# A nanobody against an Escherichia tetratricopeptide repeat protein

We start with a 113-residue nanobody set against a tetratricopeptide repeat protein from Escherichia. Every structure and binding effect here is predicted; nothing is measured.

Target: FMECMKKLILFTLLILHFPLTGYCAKEPSLDDLIQAEQRYSKNKQENLKNIIARAQGGDKSAQKGLGIVYQEGVTGVKNRDKAFYWFNLAASQGDDIAQFYVGLLYHQGDEDTPPDYQNAIHWYEKSARQGNLQAQINCANIYQFGPEKFHDIDKANPGSLKRRKRETPLHMLI

Starting nanobody: DVQLQASGGGSVQAGGSLRLSCVASQNLSILDLLGWYRQVPGSQRERVALIAGDVTHYAGSVEGRFTISRDNAKNSIYLQMNNLKPEDSAVYYCRAASDKKYWGQGTQVTVSS

Predicted complex (target, then binder):
């Protein structure tokens, strides 16, 4: 009885329904588990279709989400060019996460081109000014550890892009 | 497959202008990311300009001087290059991407001082 209740409570927490009658429901059959997994997969496909339609309609959050889908290969195929396409559309509308990803794609480079640190910094700074922590950190890392022409000790602090002008001479921090 | 043919290169004095053209063998509307790249012998390739939908991006070294555009009716991508400098001398390539990526043949740009 207690083990049955524990399994039911765990299963109900996933679907947020637990009978208050207090009787133990039967353990799910293999068919029940298969059907639950099929419904979960169908809901994911419908959510993806919804995101695609909203992104094509100009929804900034959906465009950023679709960029992540292609970046991570959630649909089974990674595609950096499609990720860059959707992130650019969202970033042009001011999405701070999309601006971070545009910066990241420039920073990484690819098989066709080396890293573009100037554009990476440009987009990271746009994202960082909106409070994106990852952009602040990545931008600071370029200023501290990137190519020498981009070194700037005052900007090597992850928080400096929000408010600070250059105040500390570079020779004090080396 | 998409074929890209770049043209419009040549020699010009510093301060001059050139317009590069790239004609696609298929409708531009099926291509997601369009761009111009350049390479000097012995150096790494550089992204010069990109266009995604109507959103444009430029290398910092060319911003304000170069303009990427497209004409869907002519299946063409353009790079207008103004106020050219000797450091802009390179072989220029157009690129298009969707599910696959496609490269055009290079066109030489030479800017003399």
């Amino acid at each position: 009885f207690m083990e049955c209740m524990k399994k039911l409570i765990l299963f109900t927490l996933l679907i947020l329904h637990f009978p208050l009658t207090g009787y133990c429901a039967k353990e799910p059959s293999l068919d029940d588990l298969i059907q639950a997994e099929q419904r979960y997969s169908k809901n994911k496909q419908e959510n993806l279709k919804n995101i695609i339609a909203r992104a094509q309609g100009g929804d900034k959050s959906a465009q950023k989400g679709l960029g992540i889908v292609y970046q991570e290969g959630v649909t089974g195929v990674k595609n950096r060019d499609k990720a860059f396409y959707w992130f650019n559309l969202a970033a042009s509308q001011g999405d701070d996460i999309a601006q971070f990803y545009v910066g990241l794609l420039y920073h990484q480079g690819d098989e066709d081109t080396p890293p573009d640190y100037q554009n990476a910094i440009h987009w990271y700074e746009k994202s960082a000014r909106q409070g994106n922590l990852q952009a602040q950190i990545n931008c600071a890392n370029i200023y501290q550890f990137g190519p020498e022409k981009f070194h700037d000790i005052d900007k090597a602090n992850p928080g400096s892009l929000k408010r600070r002008k250059r105040e500390t001479p570079l020779h004090m921090l080396i | 497959d998409v074929q890209l043919q770049a043209s419009g290169g040549g020699s010009v004095q510093a301060g001059g202008s050139l317009r590069l053209s790239c004609v696609a063998s298929q409708n531009l509307s099926i291509l997601d990311l369009l761009g111009w790249y350049r390479q000097v012998p012995g150096s790494q390739r550089e992204r010069v300009a990109l266009i995604a939908g109507d959103v444009t991006h430029y290398a910092g070294s060319v911003e304000g001087r170069f303009t990427i555009s497209r004409d869907n009716a002519k299946n063409s991508i353009y790079l207008q290059m103004n106020n050219l400098k000797p450091e802009d001398s390179a072989v220029y390539y157009c690129r298009a991407a969707s599910d696959k990526k496609y490269w055009g043949q290079g066109t030489q740009v030479t800017v003399s001082s």

Numbering runs sequentially along each chain, without an antibody scheme. The nanobody's CDR1 and CDR2 lie against the target's helices around Phe84, Tyr85 and Asn88. CDR3 pairs charges with the target's Asp81, Lys82, Glu111 and Asp112, while the framework meets the target loop from Asp110 to Pro114.

Each trial changes the binder and compares it with the parent, the best design so far.

## 1. Leu50Val + Ser98Tyr

Leu50, in CDR2, rests on the target's Phe84, and Ser98, in CDR3, hydrogen-bonds through its backbone to the target's Asn79. Leu50Val + Ser98Tyr may render the binder far less potent than the parent. No reliable pose emerges. Valine may fall short of Phe84, but we cannot separate the two changes.

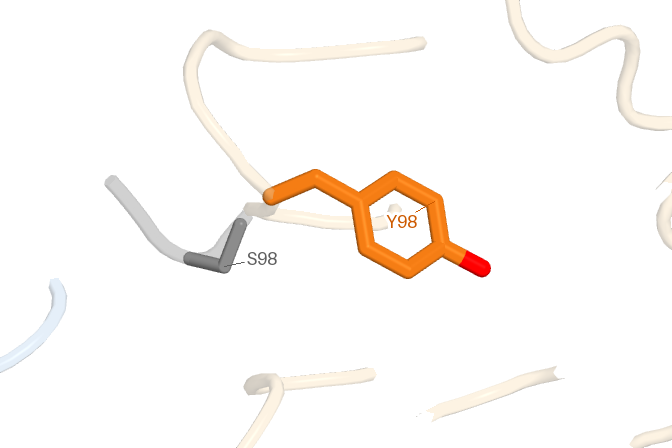
Ser98Tyr, with the old side chain gray and the new one orange; target residues, blue in these close-ups, are too distant to appear here. These views use one predicted model apiece and draw its polar contacts as dashes; the description keeps to bonds found in a majority of the models.

## 2. Gly53Tyr + Ser98Asn

Gly53, in CDR2, only grazes the target's Tyr85, while Ser98 has its backbone bond to Asn79. The modelled interface for Gly53Tyr + Ser98Asn is likely far worse than the parent's. The variant's placement is uncertain, and either change could be responsible.

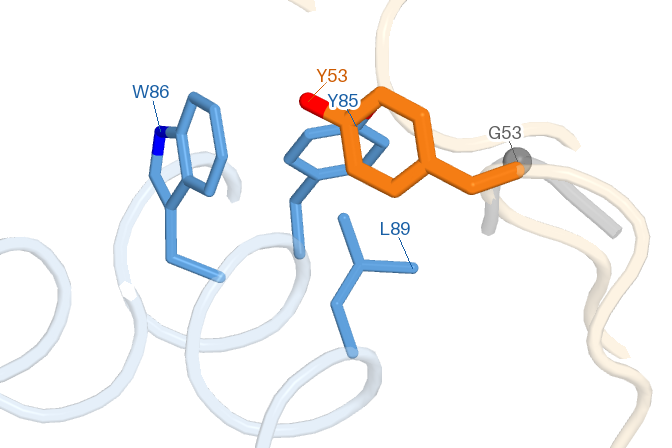
Gly53Tyr laid onto the parent's pose, with target Tyr85, Trp86 and Leu89.

## 3. Val55Tyr + Ser98Gly

Val55, in CDR2, sits against the target's Ser92, and Ser98 again starts from its bond to Asn79. The predicted outcome of Val55Tyr + Ser98Gly is a large loss of binding. With no dependable pose, we can only suggest that tyrosine crowds the helix or that glycine loosens CDR3.

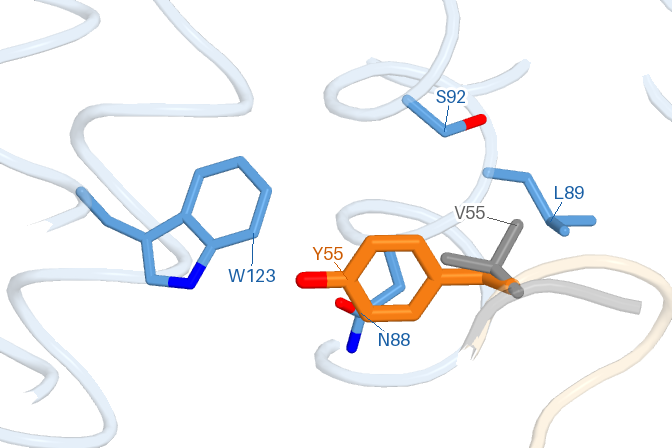
Val55Tyr laid onto the parent's pose, with target Asn88, Leu89, Ser92 and Trp123.

## 4. Leu33Tyr + Ala97Tyr

Leu33, in CDR1, lies against the target's Asp81 and Phe84, and Ala97, in CDR3, also touches Asp81. With Leu33Tyr + Ala97Tyr, predicted affinity will probably fall sharply. The binder finds no convincing position. Two large rings around the same aspartate may be more than the space allows.

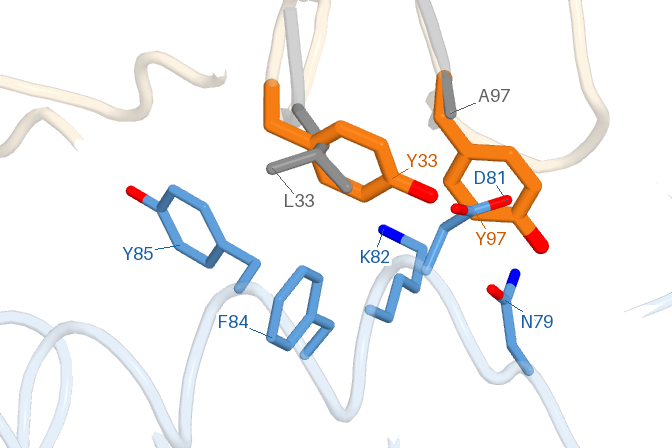
Leu33Tyr + Ala97Tyr laid onto the parent's pose, with target Asp81, Lys82, Phe84 and Tyr85.

## 5. Ala52Trp + Val55Thr

Both positions are in CDR2, with Ala52 against the target's Tyr85 and Val55 against its Ser92. If Ala52Trp + Val55Thr were made, we would expect binding to be badly compromised. The pose is unresolved. Tryptophan may not fit where a methyl group sits, though the more polar threonine could contribute too.

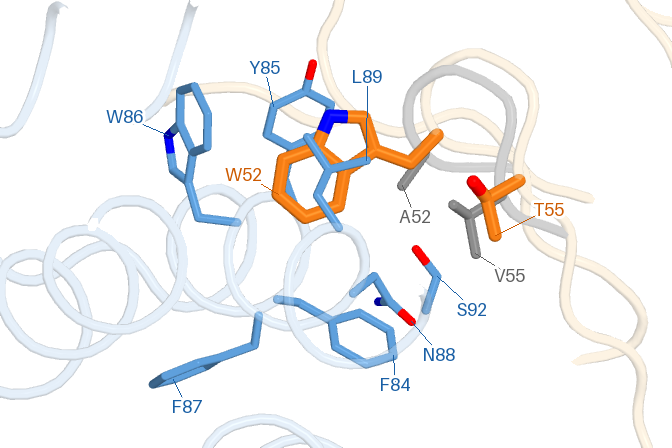
Ala52Trp + Val55Thr laid onto the parent's pose, with target Phe84, Tyr85, Asn88, Leu89 and Ser92.

## 6. Leu33His

Now Leu33, which touches the target's Asp81 and Phe84, changes alone. Introducing Leu33His greatly decreases predicted affinity and leaves no trustworthy pose. A flat, polar ring is probably a poor substitute for leucine's flexible hydrocarbon against Phe84.

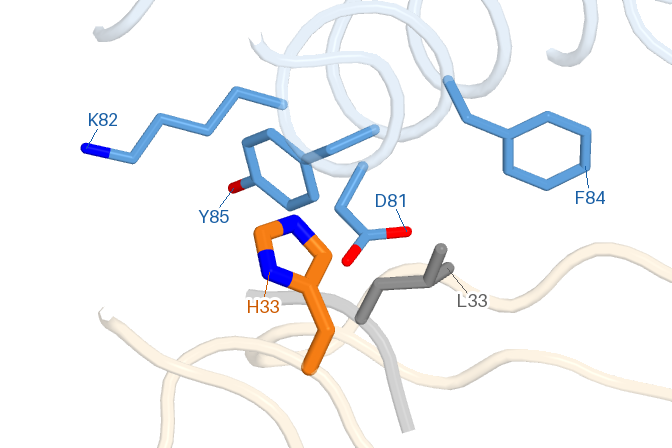
Leu33His with target Asp81, Lys82, Phe84 and Tyr85.

## 7. Ser98Thr

Here Ser98, whose backbone bonds to the target's Asn79, gains just a methyl group. Ser98Thr may render the binder less potent than the parent, by a clear predicted margin. The pose becomes uncertain. Threonine has the same backbone atoms, so the contact alone does not explain this; perhaps serine helps set the loop's shape.

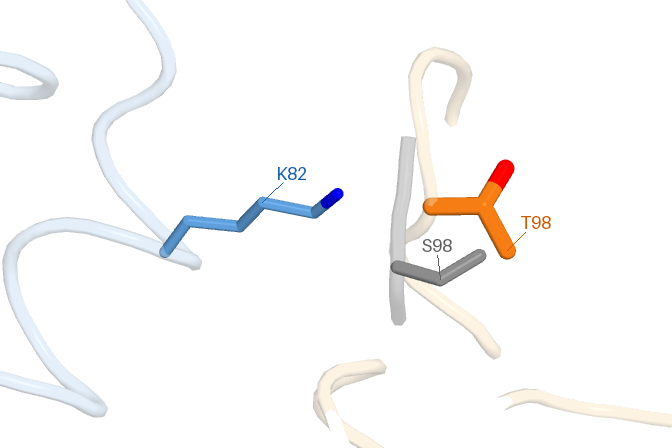
Ser98Thr with target Lys82.

## 8. Ala52Val + Ser98Arg

Ala52 nestles against the target's Tyr85, and Ser98 links to Asn79. The computed interface for Ala52Val + Ser98Arg is likely much poorer than the parent's, and no firm pose appears. Position 52 may have little spare room, but disturbing Ser98 could be enough.

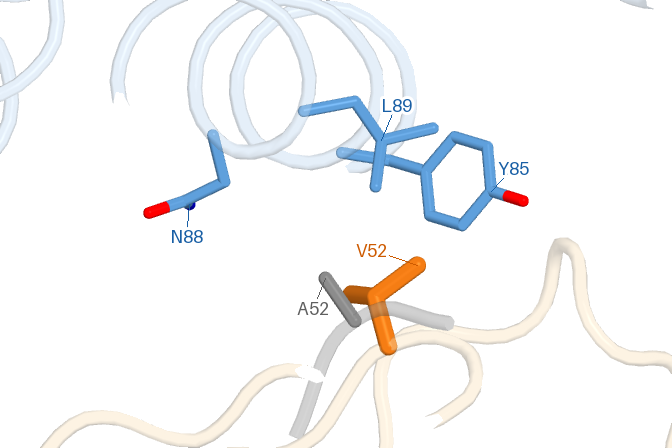
Ala52Val laid onto the parent's pose, with target Tyr85, Asn88 and Leu89.

## 9. Leu33Tyr

We return to Leu33, against the target's Asp81 and Phe84, this time keeping Ala97. The predicted outcome of Leu33Tyr is a steep loss of binding, without a credible pose. So this change is damaging even without Ala97Tyr. Together with histidine, it suggests a site that suits an aliphatic side chain better than a ring with a polar group.

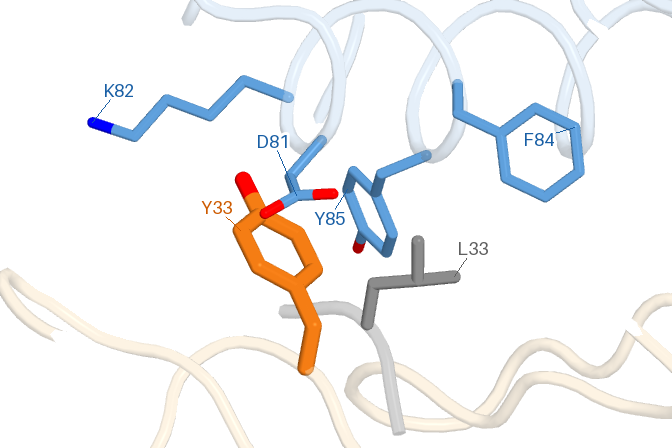
Leu33Tyr with target Asp81, Lys82, Phe84 and Tyr85.

## 10. Leu31Glu

Leu31, in CDR1, has no consistent contact with the target. With Leu31Glu, predicted affinity will probably rise sharply.

Glu31 hydrogen-bonds to the target's Gln56 and lies against Tyr85 and Trp86. Glutamate plausibly suits this spot because its methylenes can rest on the rings while its carboxylate reaches the glutamine. Nearby, the binder's Ile30 gains a backbone hydrogen bond to Tyr85, and its Asp32 loses a salt bridge to Lys82, suggesting that CDR1 settles differently. This design becomes the parent.

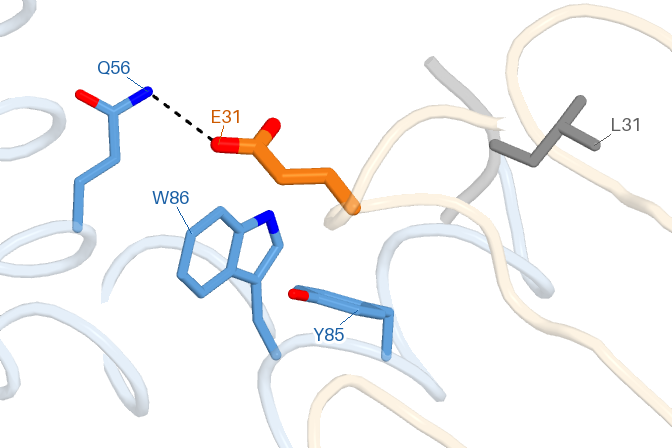
Leu31Glu, with the old binder laid onto the new pose, beside target Gln56, Tyr85 and Trp86.

## 11. Ser98Phe

In the new parent, Ser98 still bonds through its backbone to the target's Asn79. If Ser98Phe were made, modelled binding would probably be severely compromised. We get no settled pose. As with threonine, the cause may lie in the loop's conformation.

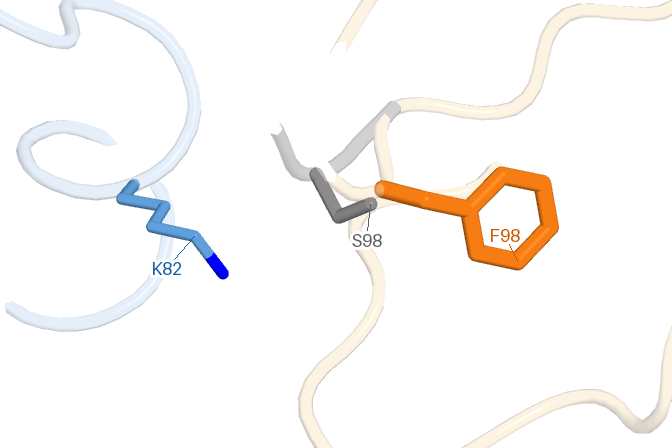
Ser98Phe with target Lys82.

## 12. Asp99Gln

Asp99, in CDR3, forms a salt bridge with the target's Lys82. Introducing Asp99Gln cuts predicted affinity heavily, and the binder cannot be placed reliably. Glutamine can hydrogen-bond but has no charge. That may matter all the more now that the binder's Asp32 no longer pairs with this lysine.

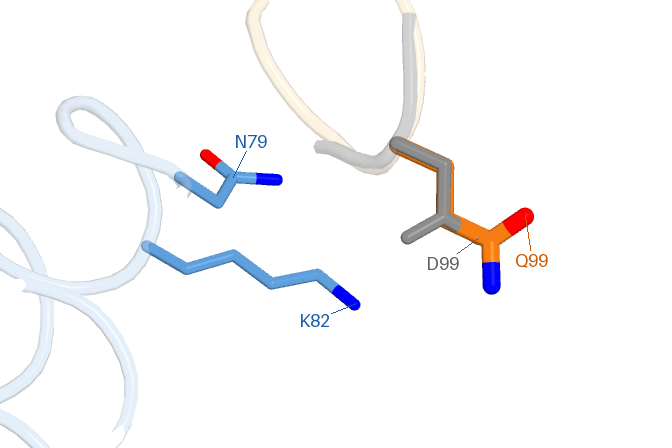
Asp99Gln laid onto the parent's pose, with target Asn79 and Lys82.

## 13. Gly53Arg

Gly53 has no side chain and only brushes the target's Tyr85. Gly53Arg may render the binder more potent than the parent, by a clear predicted margin.

Arg53 hydrogen-bonds to the target's Tyr85 and to the backbone of Gln56, and it rests on Tyr85 and Leu89. Its long, flexible stem probably covers surface that glycine leaves open, while its tip reaches polar partners. We carry it forward alongside Glu31.

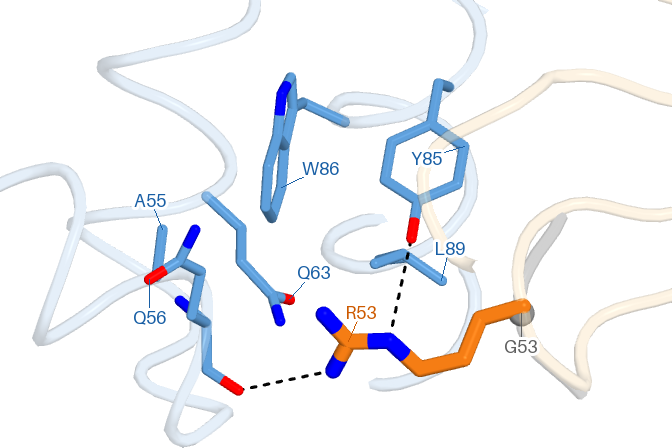
Gly53Arg with target Gln56, Tyr85, Trp86 and Leu89.

## 14. Lys101Ile

Lys101, in CDR3, forms salt bridges with the target's Glu111 and Asp112. The modelled interface for Lys101Ile is likely far worse than the parent's. No clear pose results. Isoleucine cannot pair with either acid, which probably costs the binder an anchor on this loop.

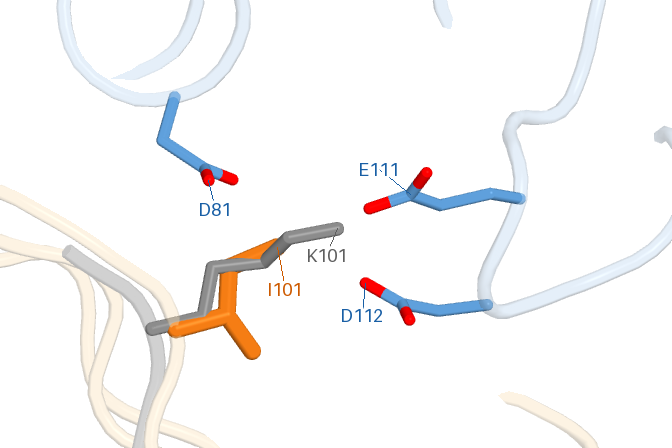
Lys101Ile laid onto the parent's pose, with target Asp81, Glu111 and Asp112.

## 15. Asp32Tyr + His57Asn

Asp32, in CDR1, now only skims the target's Tyr85. His57, in CDR2, hydrogen-bonds to the target's Asn88 and Tyr106 and lies against both, as well as Trp123. The predicted outcome of Asp32Tyr + His57Asn is a clear gain in binding.

Tyr32 also just grazes Tyr85, and Asn57 keeps only the hydrogen bond to Asn88. The contacts do not explain the gain, and we cannot credit either change alone. Both join the parent.

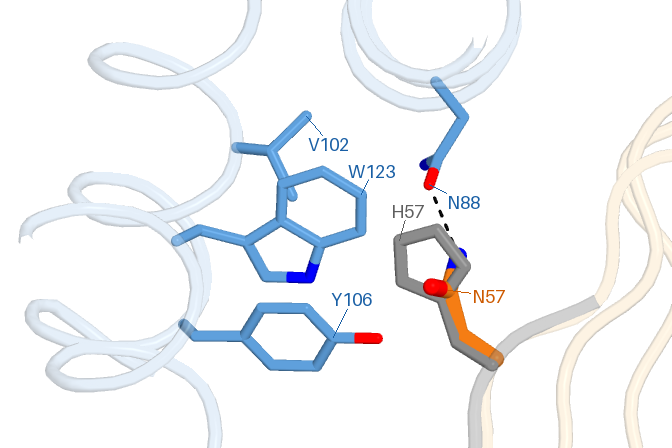
His57Asn with target Asn88, Tyr106 and Trp123.

## 16. Ser98Gly + Lys101Glu

Ser98 holds its backbone bond to the target's Asn79, and Lys101 pairs with Glu111 and Asp112. With Ser98Gly + Lys101Glu, predicted affinity will probably drop steeply. The pose is again unreliable, and the parent stays. Glutamate would face like charges, which fits the apparent need for a positive residue at 101, though glycine may share the blame.

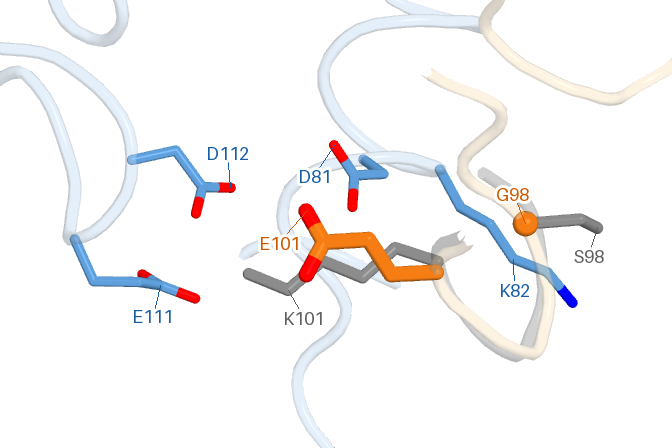
Ser98Gly + Lys101Glu laid onto the parent's pose, with target Asp81, Lys82, Glu111 and Asp112.

## What this target wants

The best design carries Leu31Glu + Asp32Tyr + Gly53Arg + His57Asn. It has a confidently modelled interface and is predicted to bind far better than the start.

Final nanobody: DVQLQASGGGSVQAGGSLRLSCVASQNLSIEYLLGWYRQVPGSQRERVALIARDVTNYAGSVEGRFTISRDNAKNSIYLQMNNLKPEDSAVYYCRAASDKKYWGQGTQVTVSS

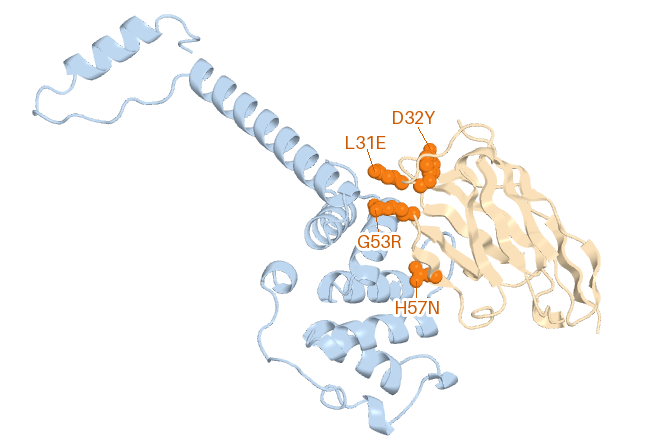
The final complex, with the target pale blue, the binder pale orange and the side chains that differ from the start as orange spheres.

Around the target's Tyr85, the predictions favor long side chains with polar tips at binder positions that start with little contact. Glu31 reaches Gln56, and Arg53 lies on Leu89, although its hydrogen bonds do not persist in the final model. Tyr32 and Asn57 are favored as a pair.

The predictions also favor keeping the binder's charge pairs: a negative residue at 99 for Lys82, and a positive one at 101 for Glu111 and Asp112. The binder's Arg47 and Arg95 also meet target acids throughout, but are untested.

Against the target's Phe84, leucine is preferred at binder position 33, and Ser98 outperforms every design that replaces it. The binder's Leu50, Ala52, Val55 and Ala97 look worth keeping, though they change only in pairs. What the predictions disfavor is putting rings at 33, replacing the serine at 98, or removing the charges at 99 and 101.